The binder, an antibody Fv, covered a largely helical surface of the CRISPR-associated endoribonuclease Cas2 from Pyrodictiaceae, where basic side chains lay among hydrophobic ones.

Target sequence: MIVIVAYDISDDYKRDRAAKLLLSMGFQRIQRSLYAARGGREKARQVAAALKRIIDPVTDRVDIILVHDHTWETRIVIGEGANIPGAKPKPGVTLA

Starting design: VH: QVQLQQSGGGLVQPGGSMKIFCAASGFLSKFYAMDWVRQSPEKGLEWVAEIFRKGFSYETYYAESVKGRFTITRDDSKSRMSLQMNSLRAEDTGIYYCSGWSDDLGYWGQGTTVTVSS VL: DIQLTQTPLSLPVSLGDQASISCRSSQSLGDPSLNNALHWYLQKPGQSPKLLIYKVSNRASGVPDRFSGSGSGTDFTLKISSVEAEDLGVYFCSQSFSFLTFGGGTKLEIK

In silico complex, binder last:
Amino acid sequence: MIVIVAYDISDDYKRDRAAKLLLSMGFQRIQRSLYAARGGREKARQVAAALKRIIDPVTDRVDIILVHDHTWETRIVIGEGANIPGAKPKPGVTLA
Amino acid sequence: QVQLQQSGGGLVQPGGSMKIFCAASGFLSKFYAMDWVRQSPEKGLEWVAEIFRKGFSYETYYAESVKGRFTITRDDSKSRMSLQMNSLRAEDTGIYYCSGWSDDLGYWGQGTTVTVSS
Amino acid sequence: DIQLTQTPLSLPVSLGDQASISCRSSQSLGDPSLNNALHWYLQKPGQSPKLLIYKVSNRASGVPDRFSGSGSGTDFTLKISSVEAEDLGVYFCSQSFSFLTFGGGTKLEIK
């Protein structure tokens, strides 16, 4: 299973905290506000609880999506994403 | 300053039920999350359950050891959180603490003893 | 869940000694510049746990300067520069990064 986290966080400080939180939990940055890691339902619950301690429930939004490994591995990727900070290169990247 | 006062608890037989309470002197809405944590000599401090504030639809989480048997609820209008404990087992024996979390600090109640014994 | 491992389990000291307690987490608790959610509690006999240090290194109100916390990533330390009798009890580390978890405790006692 792969845990995918997408967020829209208004405050810059909270947004930086969320990004660093996800990296510390073994997530890889896929896009500026899109992260993925190997894990199942328990990892998704951990992430949800952790992010609720950071975000504003009125202005911010987080979607956490669980998919099977094959679905993630066969996703269609368009463009290099050269301006995405710390992101791994194009498809074929093995998640941690 | 918010203070948490606990009530309920006592002796109950295995298979029985009990409800314990945590009352705040201020608004619970200041806490983004509230928790129950229990303490026993065998396991030390053990997280039991968590409930989030209204903005997160009061979403709940449970430790695997209590899932399906315990229910955490909060009533912000009464400034009160409760834990309904069903199908109690000897391993549920301990001192139960409530806690509330806002910003940098966790606030803790004084503890309530629950004893499950025949 | 994030597991916290404390060492030592028991720490016998003489009054005035320096004491050091370690807490290791099963996963990183992030960059210390983001105020990591690693906390230290002292539980004296017959009492509930009382907050001592929050977010790695911040002393709670009324906590003396002889207590200091440090660490980052997975390794965290509580130090007592000169142990006093009122410092005796069980020390717990705790994390609020995700679901609350606690270390197994370290009993500080006079030898």

All structures and effects described here came from computed models of the interface, not from measurement. Numbering is sequential along each chain, with binder residues marked VH or VL. Each step was made from, and compared with, the best design so far.

For VL Ser28Gln + Gly30His, the predicted effect on binding was unfavorable. Both small CDR-L1 residues had grazed target Ser24. Larger side chains may have fitted poorly, but the variant could not be placed reliably on the target.

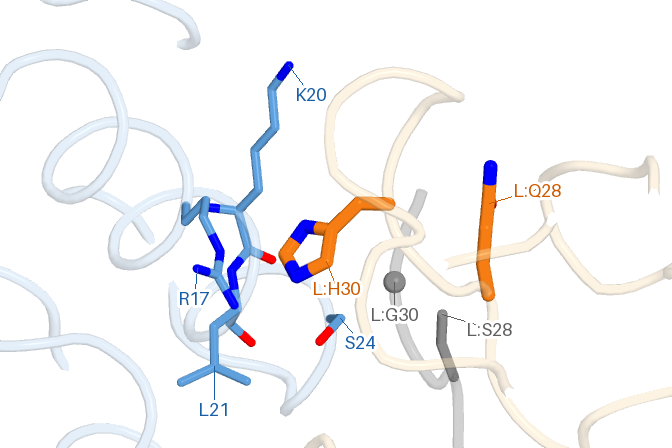
VL Ser28Gln + Gly30His near target Arg17, Lys20, Leu21 and Ser24, with old side chains gray, new ones orange and target residues blue. These views use one predicted model apiece and draw its polar contacts as dashes; the text counts only contacts that most of the models share.

Relative to the starting design, VL Ser28Arg + Leu100Val gave a poorer predicted binder. The original residues had lightly touched target Ser24 and Arg53, respectively. Added positive charge may have suited this basic surface badly, although the new contacts were uncertain.

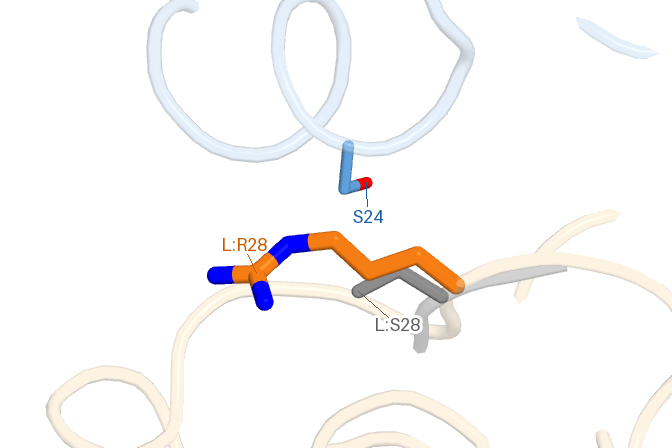
VL Ser28Arg near target Ser24, with the variant laid onto the earlier pose.

The pair VH Phe56Tyr + VL Asn35Met weakened modelled binding. VH Phe56, in CDR-H2, had rested against target Lys52, Ile55 and Pro57, whereas VL Asn35 had no lasting contact. A hydroxyl may have been costly in that nonpolar patch, but no dependable pose was obtained.

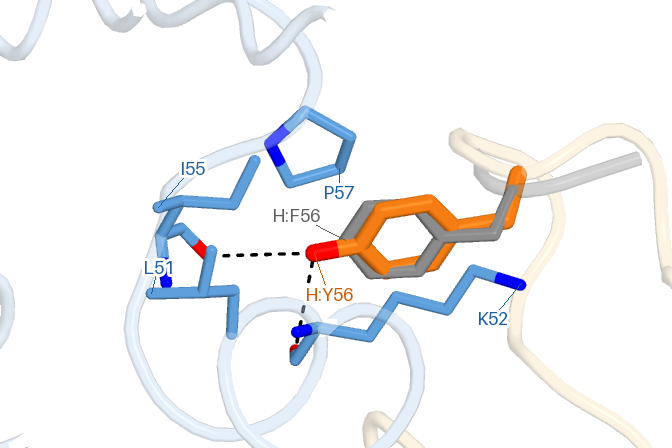
VH Phe56Tyr beside target Leu51, Lys52, Ile55 and Pro57.

The model suggested that VH Arg53Leu + VH Phe56Trp + VL Ser96Glu lowered affinity. Both VH residues had lain against target Pro57, and the VL Ser96 backbone had hydrogen-bonded to target Arg53. The new arrangement was unresolved, and no single mutation could be blamed.

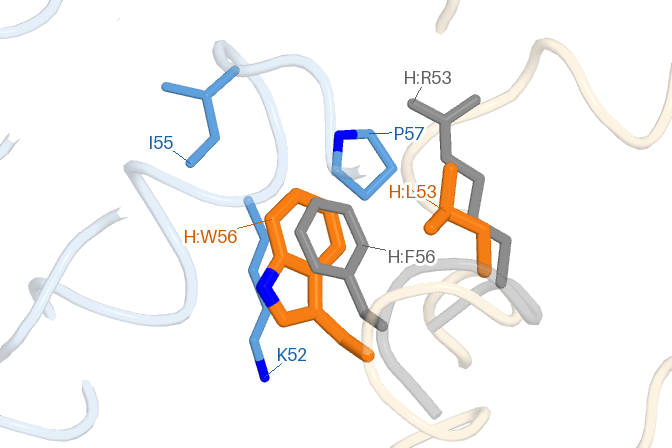
VH Arg53Leu + Phe56Trp beside target Lys52, Ile55 and Pro57.

With VL Gly30Glu + Leu34Tyr + Phe97Tyr in place, the binder was predicted to underperform the starting design. VL Leu34 had contacted target Arg17 and Lys20, and VL Phe97 had covered target Leu21 and Met25. Larger, more polar side chains may have disturbed this packing, though their placement was unreliable.

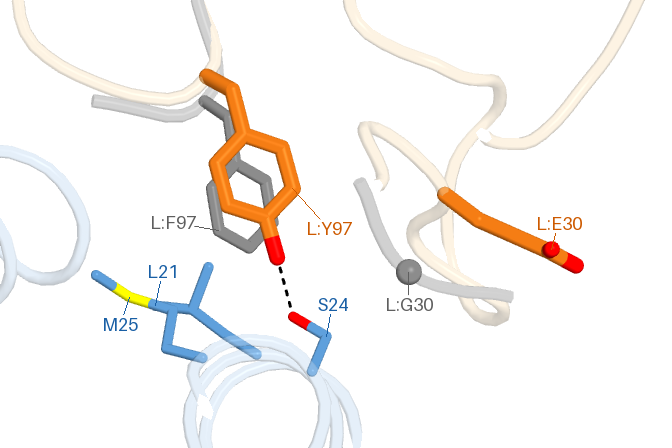
VL Gly30Glu + Phe97Tyr near target Leu21, Ser24 and Met25.

All told, the VL Ser96Asn + Phe97Ile variant was predicted to bind more strongly, and it became the best design so far. VL Asn96 kept the CDR-L3 backbone hydrogen bond to target Arg53. VL Ile97 only brushed target Leu21, Ala50 and Arg53, and VL Leu34 lost its contact with target Arg17, so the contacts did not explain the gain.

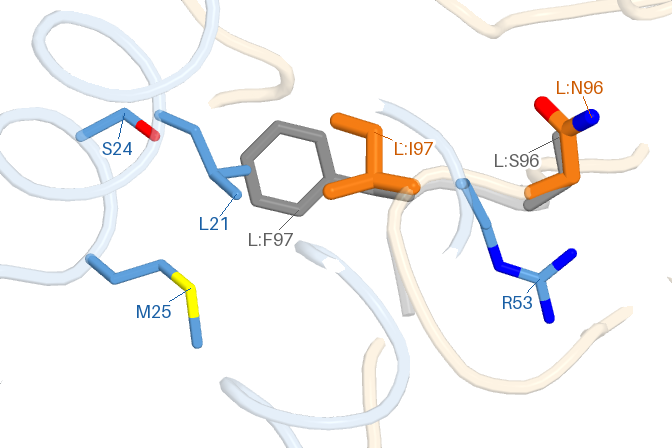
VL Ser96Asn + Phe97Ile near target Leu21, Ser24, Met25 and Arg53.

For VH Arg53Trp + VL Asn96Glu, the computed verdict was strongly unfavorable. The replaced residues had contacted target Pro57 and Arg53, respectively, and the variant found no trustworthy pose. Glutamate at VL position 96 again accompanied a loss, but the bulky tryptophan could equally have been responsible.

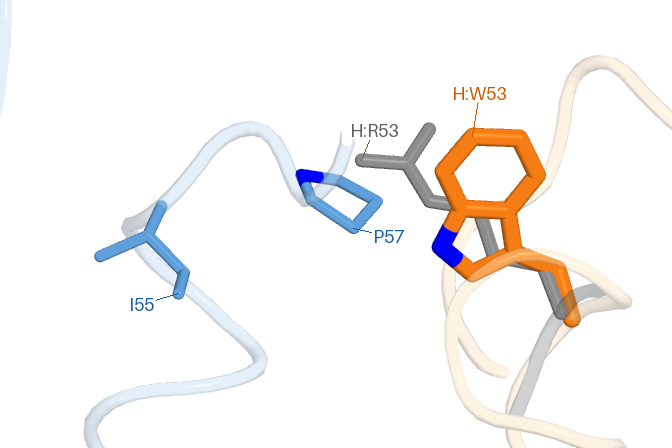
VH Arg53Trp near target Ile55 and Pro57.

Relative to the best design so far, VH Tyr32Arg + Arg53Met gave a better predicted binder and was carried forward. In CDR-H1, VH Tyr32 had leaned on target Arg53, whereas the new arginine hydrogen-bonded to the backbone of target Lys52 and Ile55. VH Met53 gave up the contact with target Pro57. Reaching backbone carbonyls may have made arginine useful even on a basic surface, though neither mutation was tested alone.

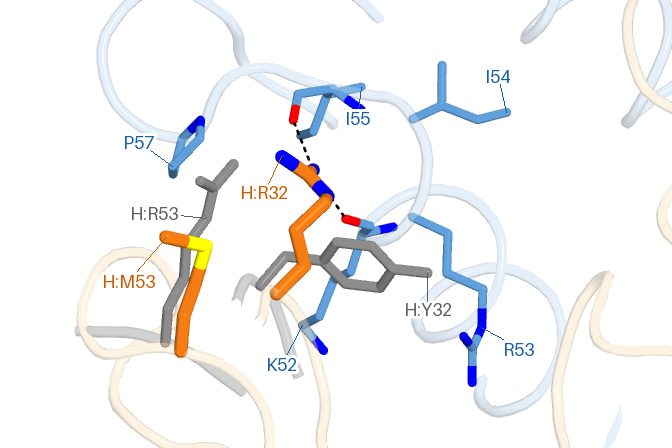
VH Tyr32Arg + Arg53Met beside target Lys52, Arg53, Ile54, Ile55 and Pro57.

The pair VH Phe56Met + VL Ile97His greatly weakened predicted binding. It removed the ring lying on target Lys52, Ile55 and Pro57, and put a polar group where VL Ile97 had by then settled against target Leu21. Lost hydrophobic packing was a plausible cause, but the resulting geometry was uncertain.

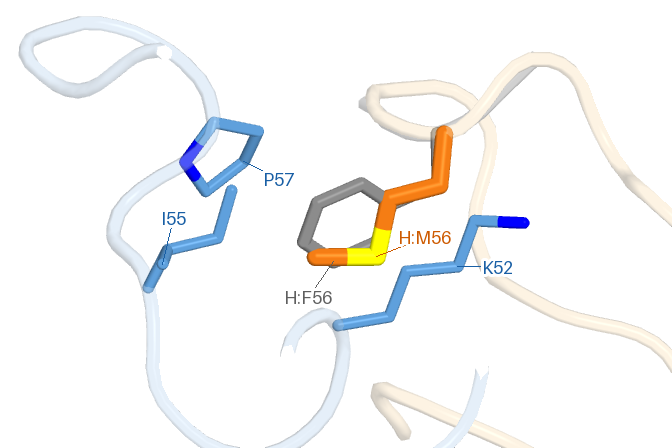
VH Phe56Met beside target Lys52, Ile55 and Pro57.

The model suggested that VH Lys30Gly + VL Val56Ala left affinity about where it was, and the variant was not kept. Neither position steadily touched the target before or after. Contacts appeared between VH Met53 and target Pro57 and between VL Leu34 and target Asp16, without evident benefit.

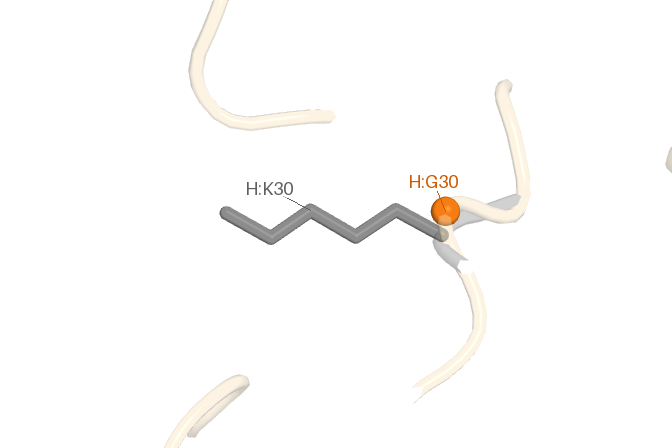
VH Lys30Gly, with no target residue close enough to be drawn.

With VH Ser102Asp + VH Asp103Gly + VL Val56Ala in place, the binder was predicted to outbind the best design so far, and all three mutations were retained. None of these positions made a steady target contact, but VH Phe52 and Trp101 now pressed against target Arg53. The two CDR-H3 mutations may have repositioned the neighboring tryptophan, an indirect effect that was not isolated.

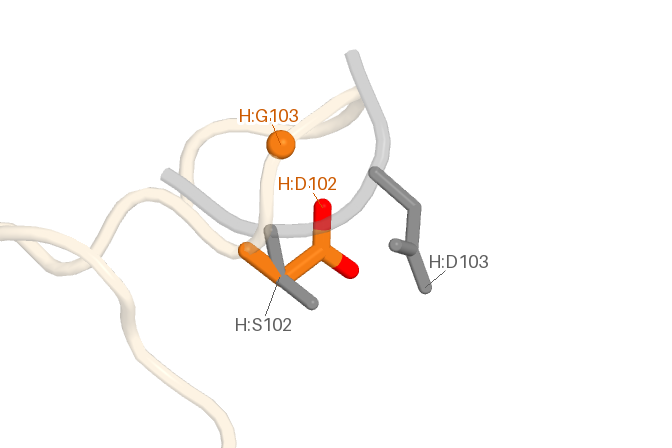
VH Ser102Asp + Asp103Gly, with no target residue close enough to be drawn.

Overall, the VH Phe56Glu + VL Phe99Tyr variant was expected to bind far more weakly. VH Phe56 had covered target Lys52, Ile55 and Pro57, and VL Phe99 had lain along target Arg45, Gln46 and Ala49. No reliable pose emerged, but both sites may have favored nonpolar packing despite the nearby positive charges.

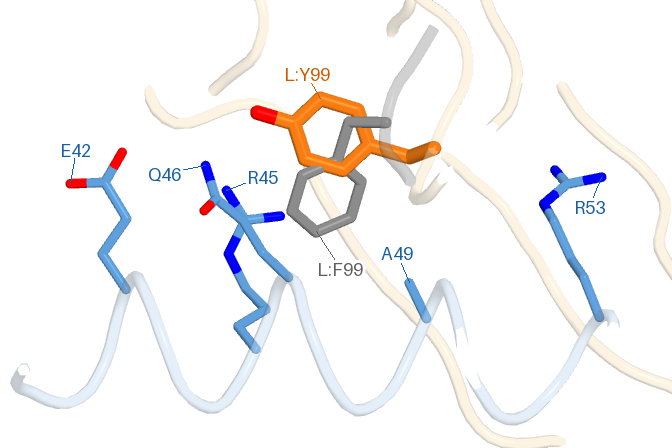
VL Phe99Tyr near target Glu42, Arg45, Gln46, Ala49 and Arg53.

For VH Arg32Lys + Phe56Val, the binding prediction was strongly unfavorable. Lysine kept the charge but lost the hydrogen bonds to the target backbone, sitting instead near the like-charged target Lys14. Valine still touched target Lys52 but no longer reached target Ile55 or Pro57.

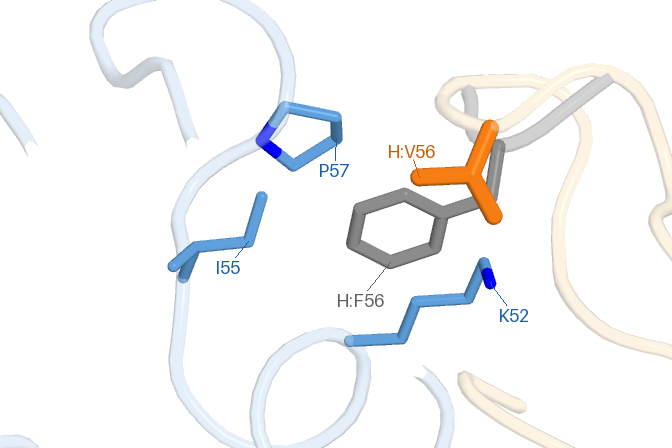
VH Phe56Val beside target Lys52, Ile55 and Pro57.

Compared with the best design so far, VL Asn96Leu + Ser98Asp + Leu100Arg gave a poorer predicted binder. VL Leu96 traded a hydrogen bond to target Arg53 for packing, VL Asp98 lost serine's bond to the target Gln46 backbone, and VL Arg100 found no steady partner. Packing on target Leu21 by VL Ile97 and on target Arg45 by VL Phe99 also disappeared.

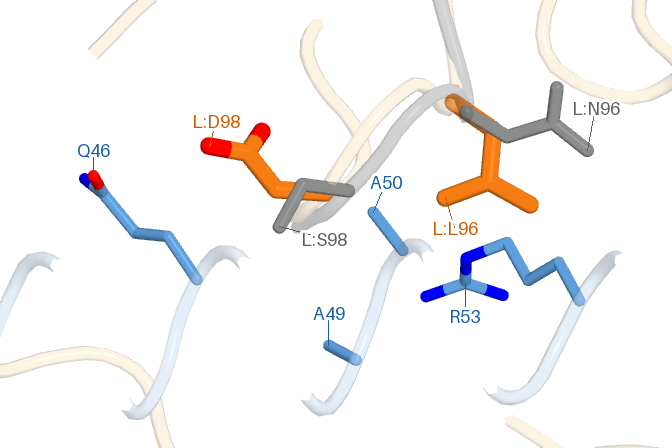
VL Asn96Leu + Ser98Asp near target Gln46, Ala49, Ala50 and Arg53.

The combination VH Phe52Tyr + VH Trp101Met + VL Asn35Ser sharply weakened modelled binding. VH Tyr52 gained a hydrogen bond to the target Ala49 backbone but left target Arg53, which VH Met101 still touched. VL Asn35 had by then been hydrogen-bonding to target Tyr13 and lying against target Arg17, whereas serine merely grazed the latter. VL Ser98 also lost its bond to target Arg53.

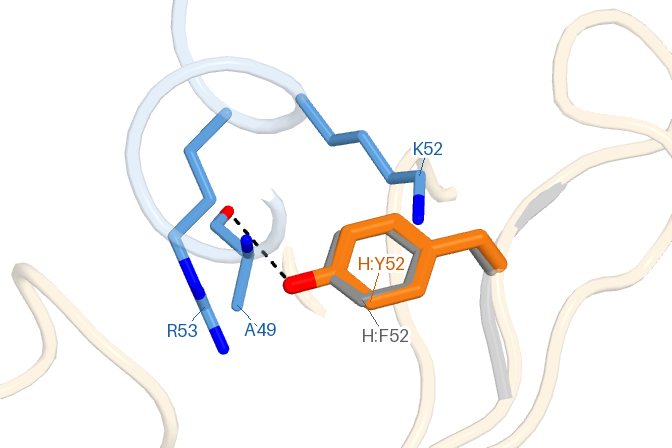
VH Phe52Tyr beside target Ala49, Lys52 and Arg53.

The model suggested that VH Arg32Thr + Glu50Gln left affinity far lower than before. The short threonine made none of arginine's bonds to the target backbone, and neutral glutamine could not keep the salt bridge to target Arg53. VH Phe52 also parted from that target residue, as did VL Ile97 from target Leu21.

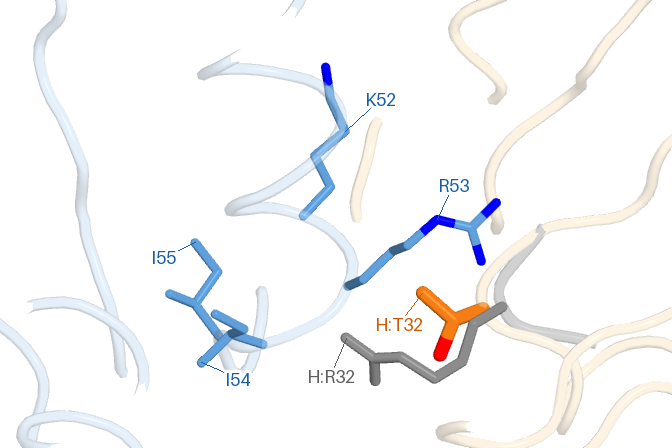
VH Arg32Thr beside target Lys52, Arg53, Ile54 and Ile55.

With VH Glu50Pro + Phe52Ile in place, the binder was predicted to fall far short of the best design so far. The mutations removed the salt bridge to target Arg53 and the ring spanning target Ala49, Lys52 and Arg53. Proline may also have distorted CDR-H2, but the complex could not be modelled with confidence.

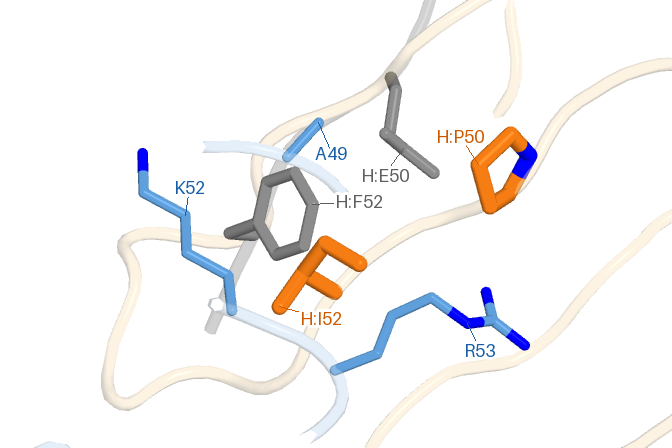
VH Glu50Pro + Phe52Ile near target Ala49, Lys52 and Arg53.

The best design overall carried VH Tyr32Arg + Arg53Met + Ser102Asp + Asp103Gly and VL Val56Ala + Ser96Asn + Phe97Ile. It was predicted to bind far better than the starting design, with moderate confidence in its modelled interface.

Final design: VH: QVQLQQSGGGLVQPGGSMKIFCAASGFLSKFRAMDWVRQSPEKGLEWVAEIFMKGFSYETYYAESVKGRFTITRDDSKSRMSLQMNSLRAEDTGIYYCSGWDGDLGYWGQGTTVTVSS VL: DIQLTQTPLSLPVSLGDQASISCRSSQSLGDPSLNNALHWYLQKPGQSPKLLIYKASNRASGVPDRFSGSGSGTDFTLKISSVEAEDLGVYFCSQNISFLTFGGGTKLEIK

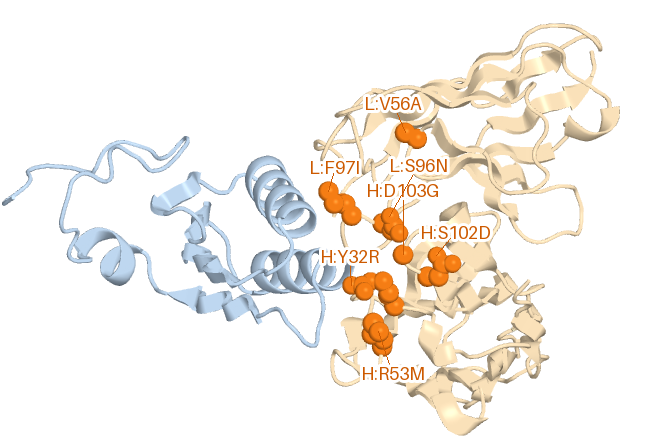
The final complex, with the target pale blue, the binder pale orange and side chains that differ from the start as orange spheres.

The predictions favored a binder built around target Lys52 and Arg53, with acidic partners at VH Glu59 and Glu50, respectively, and aromatic packing from VH Phe52 and Trp101. Hydrogen bonds involving backbone atoms completed this center, through a long arginine at VH position 32, a small serine at VL position 98 and the main chain of VL Asn96. Around it, VH Phe56 covered the target loop at Ile55 and Pro57, VH Tyr61 and VL Phe99 lay along target Arg45 and Ala49, nonpolar VL Ile97 met target Leu21, and polar VL Asn35 bonded to target Tyr13.

The predictions disfavored variants that replaced VH Phe56, added hydroxyls to interface phenylalanines, shortened VH Arg32 or removed the charge of VH Glu50. Acidic substitutions at VH position 56 and VL positions 96 and 98 also accompanied losses, so the basic surface did not simply reward negative charge. Because every step combined mutations, these preferences for individual positions remained inferences.